# Substitutions in a nanobody designed against a DUF3013 family protein

The target is a DUF3013 family protein from Lactobacillaceae.

Target sequence: MKFDLLDFLKLGLSKLDFDGQLELSWNKEQHTFTIEITFVMEKKARALFLDMTGETSPKPAITFVDAILLYDRVFFDPRRVQDDYLVCLPFDGQKGWELAKGEALLTYLQILLDNSQSDLIEFLNSSDSSKITLFELEWSAEEFSRILAEKRQVQDKDYWLAYPKL

Starting nanobody, numbered sequentially along the chain: QVQLVESGGGLVQAGGSLRLSCAASGFTISNYVAAWYRQAPGKEREWVAAISTDGGSTRYADSVKGRFTISRDNAKNTVYLQMNSLKPEDTAVYYCNVMDLDAVFVDEEYWGQGTQVTVSA

A model of the two together, with the target as the first chain:
């Protein structure tokens, strides 16, 4: 069996440095992969609550979720759902995914996670209680394209990560 | 000048056949996933069929499965839709669509102007 797109994503995501959760799902009917990104933060308790009975509450945890969709354009049209994802990236199930594009995705995702972890630490240390901040990842098509171009200069352009067989 | 041009539409009796062509100019179609859509009067545009860049994978809407065949000839820079056993409900403007696999946004695609297919009872 060849090392396919599913194998690549499983291995590559497991190697990323991230304190939250990365979860890979394969929808076989739709021919999609979803990378779900969950940030789990424990609030430093300025208020570990003591309720009226004297019991402390468990430390509150805040979660933020985002997702990346990879889709076979023959089987799936993301137009109605694309706003639900950080980004939707097409592939052709017959060719699979170009290795350089897979390497660019993992490289850029690590950068996004590194930046977001730094932003999260800064947010948690903030003393400005009047600020309401919605934490979100931001995908830059320009930055991804730059990284992809760099990977294409050093990778074998004819190597493709095949769509898994059932 | 980049364009897709559909042809092969017309009037046909129910049970008849038509072959639609979609010729690309100004770019090479071999790196694009291609699809056919249709829009009947007063209805939303609906997906009909799709084909992978090399033609090895195809998918059809349930309403046309077994009657329509999508194909491509990358050497001729052209995508086809063979329509057999036509029904009056197949009457619509048929549109060719191609999508670049390097696109980051789903609206980075090309559309043809459409070709009319009319199926009489």
């Amino acid at each position: 069996m060849k090392f396919d797109l599913l194998d690549f994503l499983k291995l590559g995501l497991s190697k990323l440095d991230f304190d939250g959760q990365l979860e890979l799902s394969w929808n076989k009917e739709q021919h999609t992969f979803t990378i779900e990104i969950t940030f789990v933060m424990e609030k430093k308790a300025r208020a570990l609550f003591l309720d009226m009975t004297g019991e402390t509450s468990p430390k509150p945890a805040i979660t933020f979720v985002d997702a990346i969709l990879l889709y076979d354009r023959v089987f799936f049209d993301p137009r109605r759902v694309q706003d639900d994802y950080l980004v939707c990236l097409p592939f052709d199930g017959q060719k699979g995914w170009e290795l350089a594009k897979g390497e660019a995705l993992l490289t850029y995702l690590q950068i996004l996670l590194d930046n977001s972890q730094s932003d999260l630490i800064e947010f948690l240390n903030s003393s400005d209680s009047s600020k309401i901040t919605l934490f979100e990842l931001e995908w830059s098509a320009e930055e991804f394209s730059r990284i992809l171009a760099e990977k294409r200069q050093v990778q074998d352009k004819d190597y493709w990560l095949a769509y898994p067989k059932l | 000048q980049v364009q897709l041009v559909e042809s092969g539409g017309g009037l046909v009796q129910a049970g008849g056949s038509l072959r639609l062509s979609c010729a690309a100019s100004g770019f090479t179609i071999s790196n694009y996933v291609a699809a056919w859509y249709r829009q009947a009067p007063g209805k939303e545009r609906e997906w009909v069929a799709a084909i992978s860049t090399d033609g090895g994978s195809t998918r059809y809407a349930d309403s046309v499965k077994g009657r329509f065949t999508i194909s491509r000839d990358n050497a001729k820079n052209t995508v086809y839709l063979q329509m057999n056993s036509l029904k009056p409900e197949d009457t619509a403007v048929y549109y060719c669509n191609v999508m670049d696999l390097d696109a980051v946004f789903v609206d980075e695609e090309y559309w043809g102007q459409g070709t009319q297919v009319t199926v009489s009872a």

All structures are predicted, and the binding outcomes are computed from their interfaces rather than measured.

## 1. S57V

The S57V variant is predicted to bind more strongly than the starting design. With Ser57 in CDR2, the nanobody cannot be placed reliably on the target, whereas Val57 rests against target Phe75 and Gln94. Replacing a hydroxyl with a compact hydrocarbon branch probably gives the loop a foothold on the aromatic ring. This variant becomes the current lead.

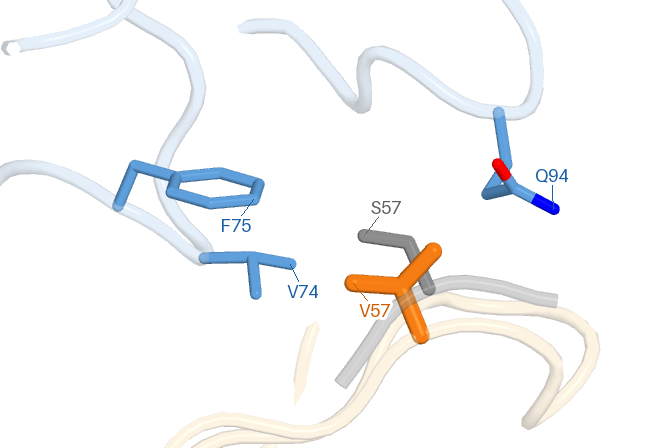
S57V beside target Val74, Phe75 and Gln94, with the old side chain gray, the new one orange and target residues blue. Here and below, any dashes link polar atoms that lie close in one sampled model; the description keeps to bonds found in a majority of the models.

## 2. N31T

N31T: a much worse binder, by prediction. In the current lead, CDR1 residue Asn31 forms a hydrogen bond with target Lys95; the variant has no dependable binding orientation. Threonine is also polar, but its shorter, branched side chain may be unable to reach the lysine. Asn31 stays.

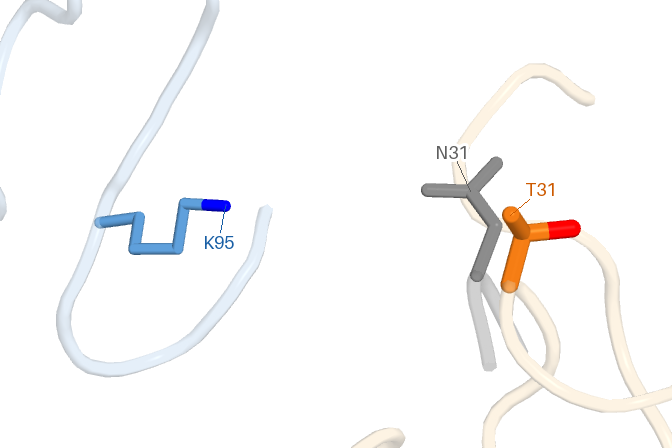
N31T shown with target Lys95.

## 3. S52T

With S52T, the binder is expected to hold the target far less avidly. Ser52 of CDR2 lies against target Gln94, and with threonine the complex becomes uncertain. The added methyl group, branching close to the backbone, may fit poorly here. The substitution is dropped.

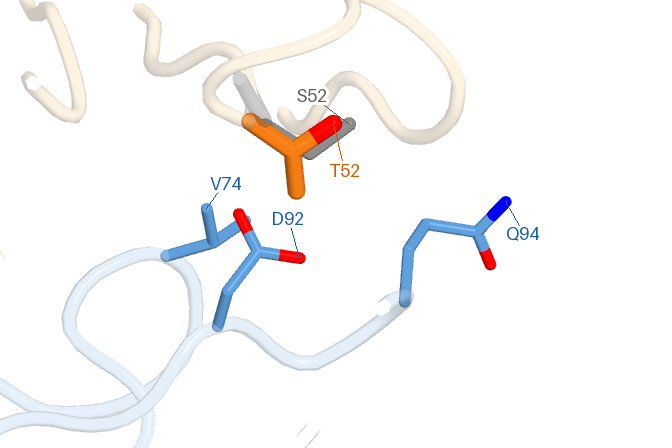
S52T near target Val74, Asp92 and Gln94.

## 4. G56D and V57H

The variant combining G56D and V57H appears in the model to bind much more weakly than the current lead. In CDR2, Gly56 only grazes target Gln94, while Val57 contacts both Phe75 and Gln94. No reliable arrangement survives the double change. Aspartate restricts a flexible backbone position and histidine replaces a small nonpolar group with a polar ring, but their effects cannot be separated. Neither is kept.

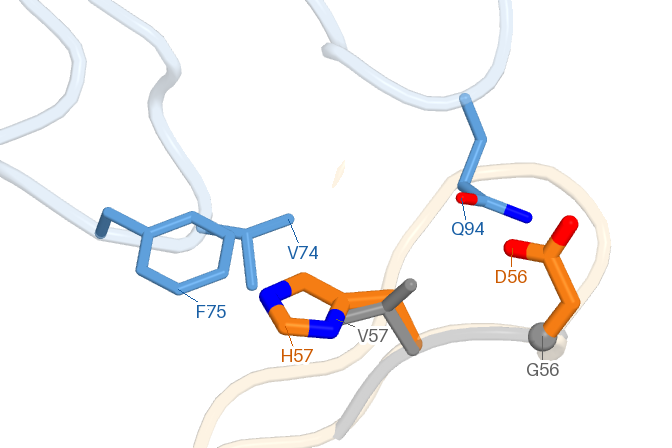
G56D and V57H laid onto the earlier design's pose, with target Val74, Phe75 and Gln94.

## 5. V57K

V57K: a far poorer predicted binder. The valine that meets target Phe75 and Gln94 gives way to a long, charged side chain, and the nanobody no longer docks convincingly. Taken with the serine and histidine variants, this suggests that the patch prefers a compact nonpolar partner. Val57 is retained.

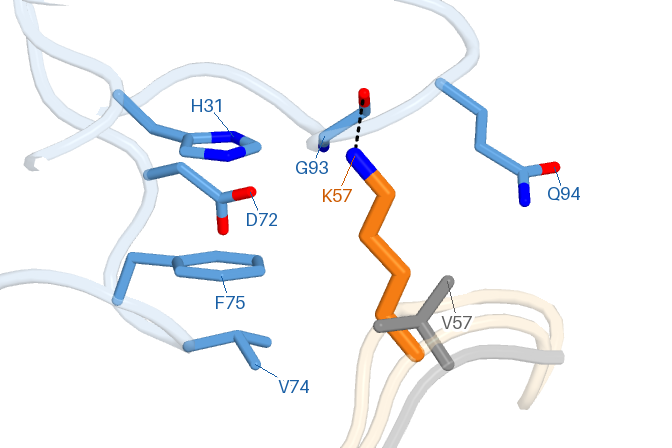
V57K among target residues including Val74, Phe75 and Gln94.

## 6. N97Y

With N97Y, computed binding falls sharply. Asn97, at the base of CDR3, makes a hydrogen bond to target Arg73, whereas the tyrosine variant cannot be positioned with confidence. A bulky ring is probably a poor substitute for a short amide beside this arginine. The current lead is unchanged.

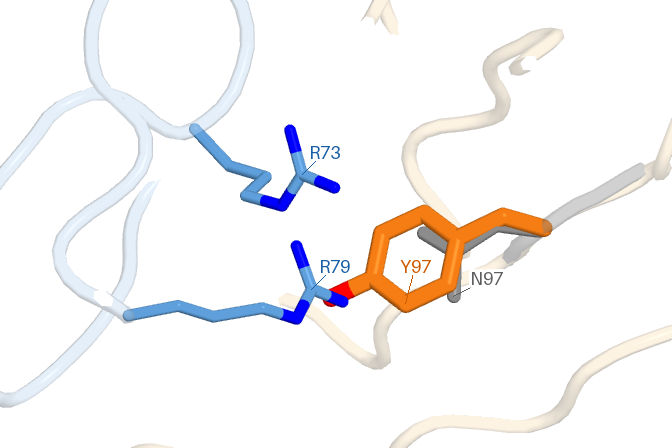
N97Y laid onto the earlier design's pose, with target Arg73 and Arg79.

## 7. N97Q

The N97Q variant is predicted to bind less strongly than the current lead. Glutamine preserves the amide through which binder Asn97 engages target Arg73, but extends it by one methylene, and the docking again becomes uncertain. Both replacements at this position suggest that length matters as well as hydrogen-bonding ability. Asn97 remains.

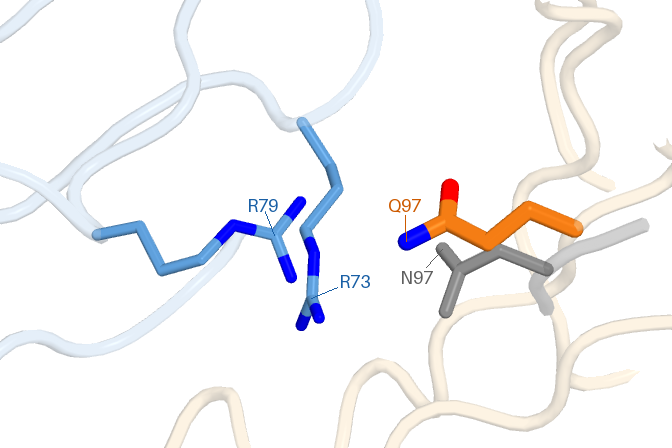
N97Q beside target Arg73 and Arg79.

## 8. V33F and V106L

V33F with V106L: a much better binder in the prediction. In CDR1, Val33 touches target Arg73, Val74 and Asp92; Phe33 keeps these neighbors and also reaches Pro90. In CDR3, Val106 has no consistent partner, while Leu106 settles against target Pro78, Arg79 and Gln82. Both larger side chains plausibly cover surface that valine leaves open.

The interface also shifts elsewhere. Binder Leu101 meets target Trp160, and binder Asp102 forms a salt bridge with target Lys101, although binder Asp54 approaches the similarly charged target Asp92. Binder Tyr37 loses its hydrogen bond to target Asp77, Glu44 its salt bridge to target Arg80, and Thr53 its backbone hydrogen bond to target Asp92. This variant alone cannot apportion the gain between the two substitutions, and both enter the current lead.

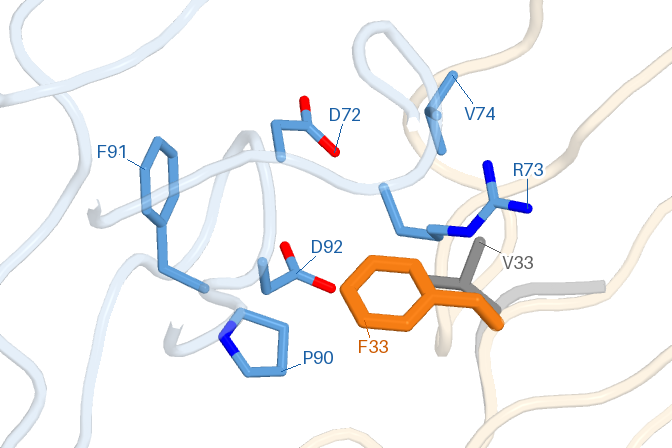
V33F against target residues including Arg73, Val74, Pro90 and Asp92.

## 9. F33V

With the reversion F33V, the binder is modelled as far less avid. Valine gives up target Pro90, and the surrounding changes reverse: the binder's Tyr37, Glu44 and Thr53 bonds return, while its Leu101 and Asp102 contacts disappear. Because Leu106 is still present, this isolates Phe33 as a major contributor, apparently one that influences how the whole nanobody sits. Phe33 is kept.

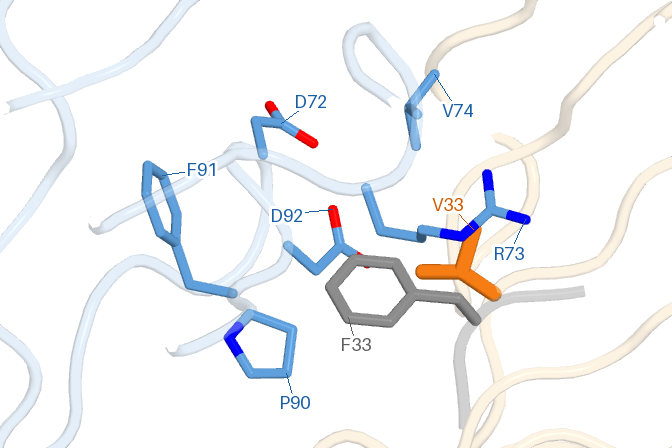
F33V with target residues including Arg73, Val74, Pro90 and Asp92.

## 10. L106E

The L106E variant is expected to bind more weakly than the current lead. Binder Leu106 covers target Pro78, Arg79 and Gln82, but glutamate finds no lasting partner despite the arginine. New contacts from binder Val104 to target Phe144 and from binder Phe105 to target Glu142 do not compensate. This patch seems to reward nonpolar bulk more than opposite charge, and Leu106 stays.

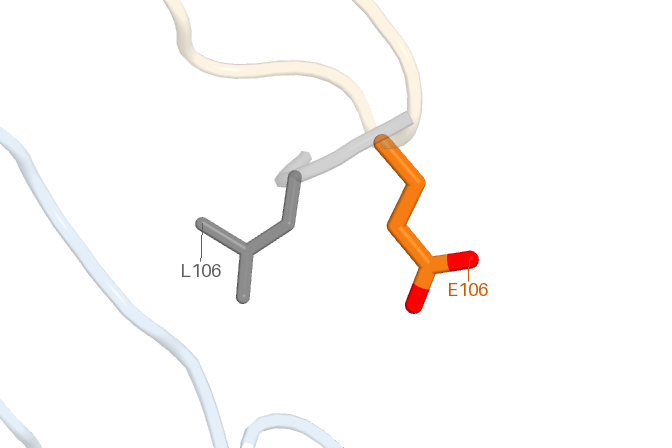
L106E, with the old binder laid onto the new pose and no target residue close enough to be drawn.

## 11. F105V

F105V: essentially no change in predicted binding. Phe105 of CDR3 leans on target Ala141, which valine only brushes, while neighboring binder Val104 gains contact with target Phe144. Either the ring contributes little or the new contact offsets its loss. The current lead keeps Phe105.

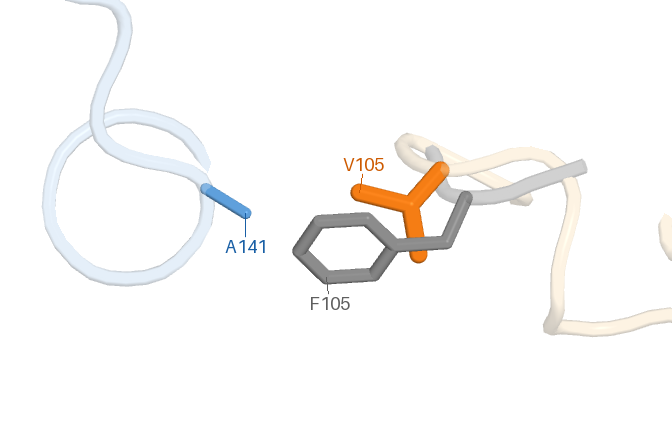
F105V next to target Ala141.

## 12. F33A

With F33A, modelled binding is greatly weakened. The binder loses the ring that spans target Arg73, Val74, Pro90 and Asp92, and no trustworthy complex emerges. A lone methyl group presumably leaves too much of this site unfilled. The substitution is discarded.

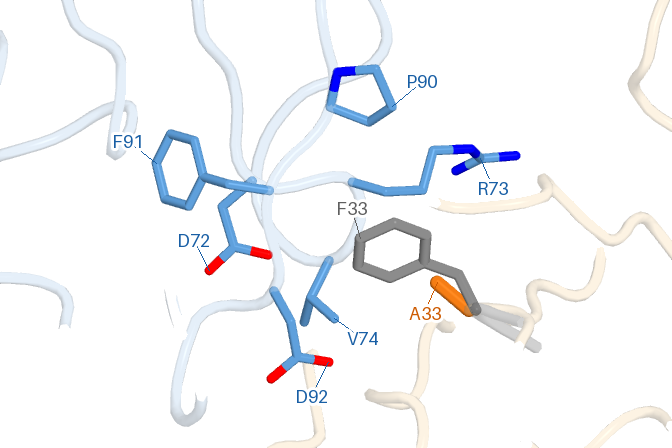
F33A with target residues including Arg73, Val74, Pro90 and Asp92.

## 13. R59S

The R59S variant is predicted to bind less strongly than the current lead. Arg59 of CDR2 lies along target Val74 and Phe75. Serine keeps both contacts and adds a hydrogen bond to the Val74 backbone, and binder Tyr37 regains its bond to target Asp77. These contacts do not explain the decline, though the longer arginine may bury more surface. Arg59 is retained.

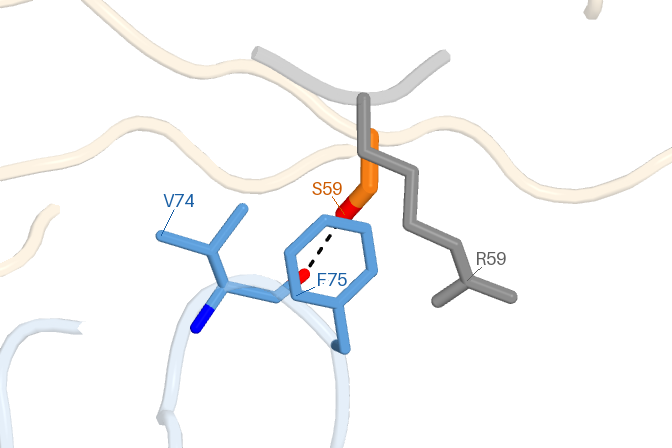
R59S beside target Val74 and Phe75.

## 14. S52N

S52N: a better binder, as computed. In the current lead, binder Ser52 makes only glancing contact with target Val74 and Asp92. Asparagine sits against Asp92 and forms a hydrogen bond to it, and binder Thr53 recovers its backbone bond to the same residue. The amide probably supplies useful reach without threonine's branching near the backbone, although threonine was tested in an earlier design. Asn52 joins the current lead.

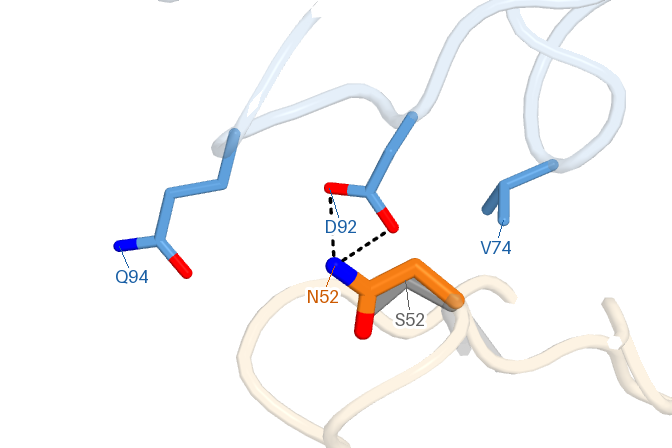
S52N near target Val74, Asp92 and Gln94.

## 15. F33L

With F33L, the binder is expected to be much less avid. Binder Phe33 now touches target Arg73, Val74, Pro90, Phe91 and Asp92, of which leucine keeps only Arg73. That arginine gains a hydrogen bond from binder Asn97 and a salt bridge from binder Glu109, but these are not enough. Hydrophobicity alone seems unable to replace the broad, flat ring, so Phe33 stays.

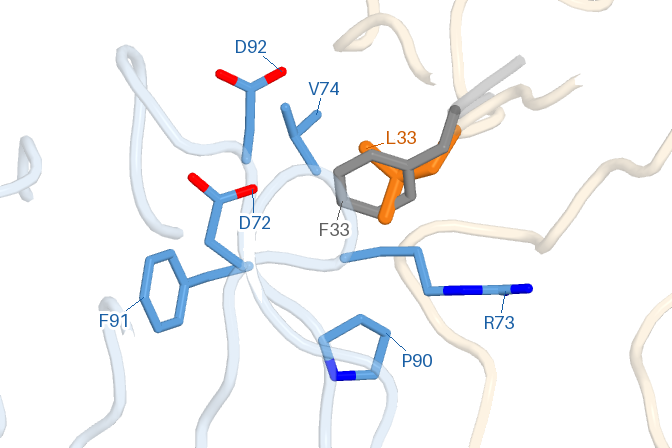
F33L with target residues including Arg73, Val74, Pro90, Phe91 and Asp92.

## 16. S30D

The S30D variant is predicted to bind about as strongly as the current lead. Neither serine nor aspartate at this CDR1 position makes persistent contact with the target, so the added charge probably has little to act on. Ser30 is left in place.

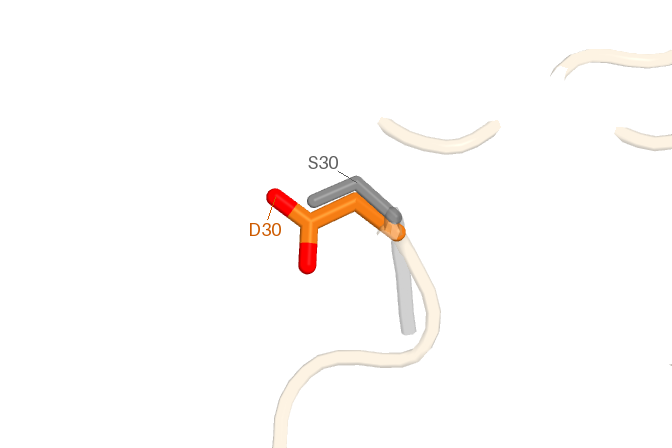
S30D, with no target residue close enough to be drawn.

## 17. M99W

M99W: a stronger predicted binder. Met99 in CDR3 contacts target Tyr71, Arg73 and Pro90. Tryptophan gives up Pro90, keeps the other two, extends to Pro78 and Arg79, and forms a hydrogen bond with Tyr71. The indole likely suits this site because it combines a wide surface with a hydrogen-bond donor. Trp99 is carried into the current lead.

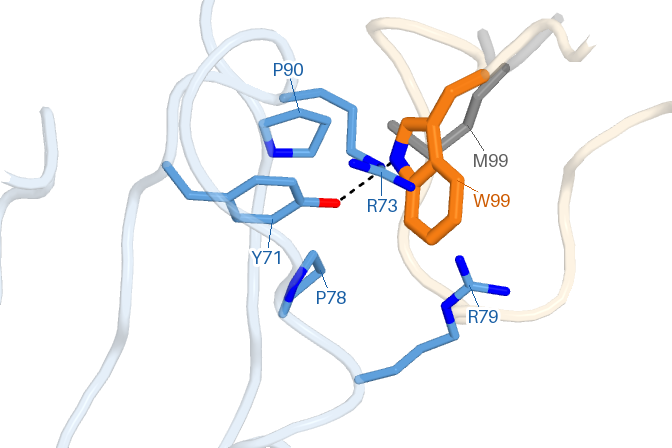
M99W among target Tyr71, Arg73, Pro78, Arg79 and Pro90.

## 18. F33W

With F33W, computed binding drops steeply. Tryptophan keeps every target neighbor of binder Phe33 and adds a hydrogen bond to target Asp72, but binder Val104 loses contact with target Leu89. The local contacts do not account for so large a decline; the bigger ring may push CDR3 out of position. Phe33 is retained.

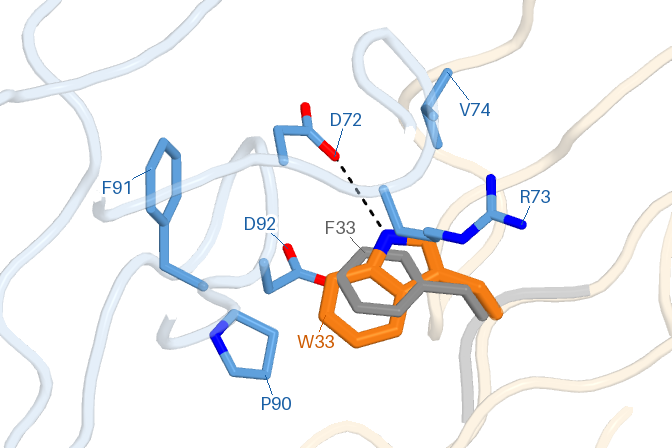
F33W with target Asp72, Arg73, Val74, Pro90, Phe91 and Asp92.

## The best design and what the target favors

The best design carries V33F, S52N, S57V, M99W and V106L. It has a confidently modelled interface and is predicted to bind far more strongly than the starting nanobody.

Final sequence: QVQLVESGGGLVQAGGSLRLSCAASGFTISNYFAAWYRQAPGKEREWVAAINTDGGVTRYADSVKGRFTISRDNAKNTVYLQMNSLKPEDTAVYYCNVWDLDAVFLDEEYWGQGTQVTVSA

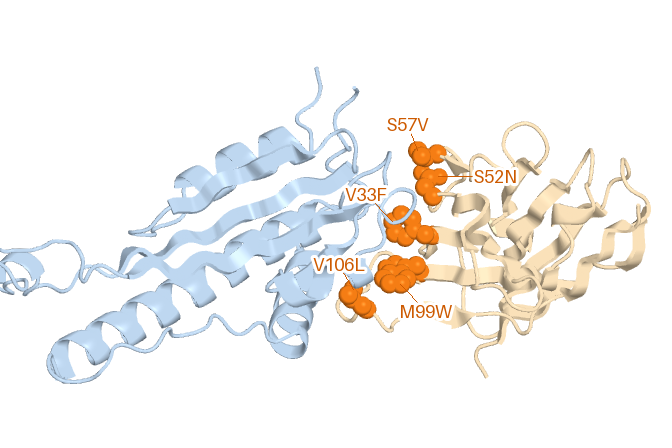
The final complex, with the target pale blue, the binder pale orange and side chains that differ from the start as orange spheres.

The predictions favor phenylalanine at binder position 33, bridging target Arg73 and Val74 to the loop around Phe91 and Asp92. In CDR2, they favor a compact nonpolar Val57 against target Phe75, a long Arg59 along Val74 and Phe75, and the hydrogen-bonding Asn52, which engages target Asp92 alongside binder Thr53.

In CDR3, they favor a large aromatic donor at position 99, facing target Tyr71, and leucine at 106, over target Pro78, Arg79 and Gln82. The modelled interface also rests on untested positions. Binder Leu101 and Val104 supply nonpolar contacts to target Trp160 and Phe144, respectively. Binder Asp102 pairs with target Lys101 and Arg152, and binder Glu109 with target Arg79.

The predictions disfavor smaller or larger side chains at binder position 33, lysine at 57, glutamate at 106, threonine at 52 and serine at 59. Asn31 and Asn97 are best preserved, although they were tested only in an early design, while positions 30 and 105 tolerate the changes tried. Overall, this target appears to favor side chains that match its surface closely, and an extra hydrogen bond does not make up for a poorer fit.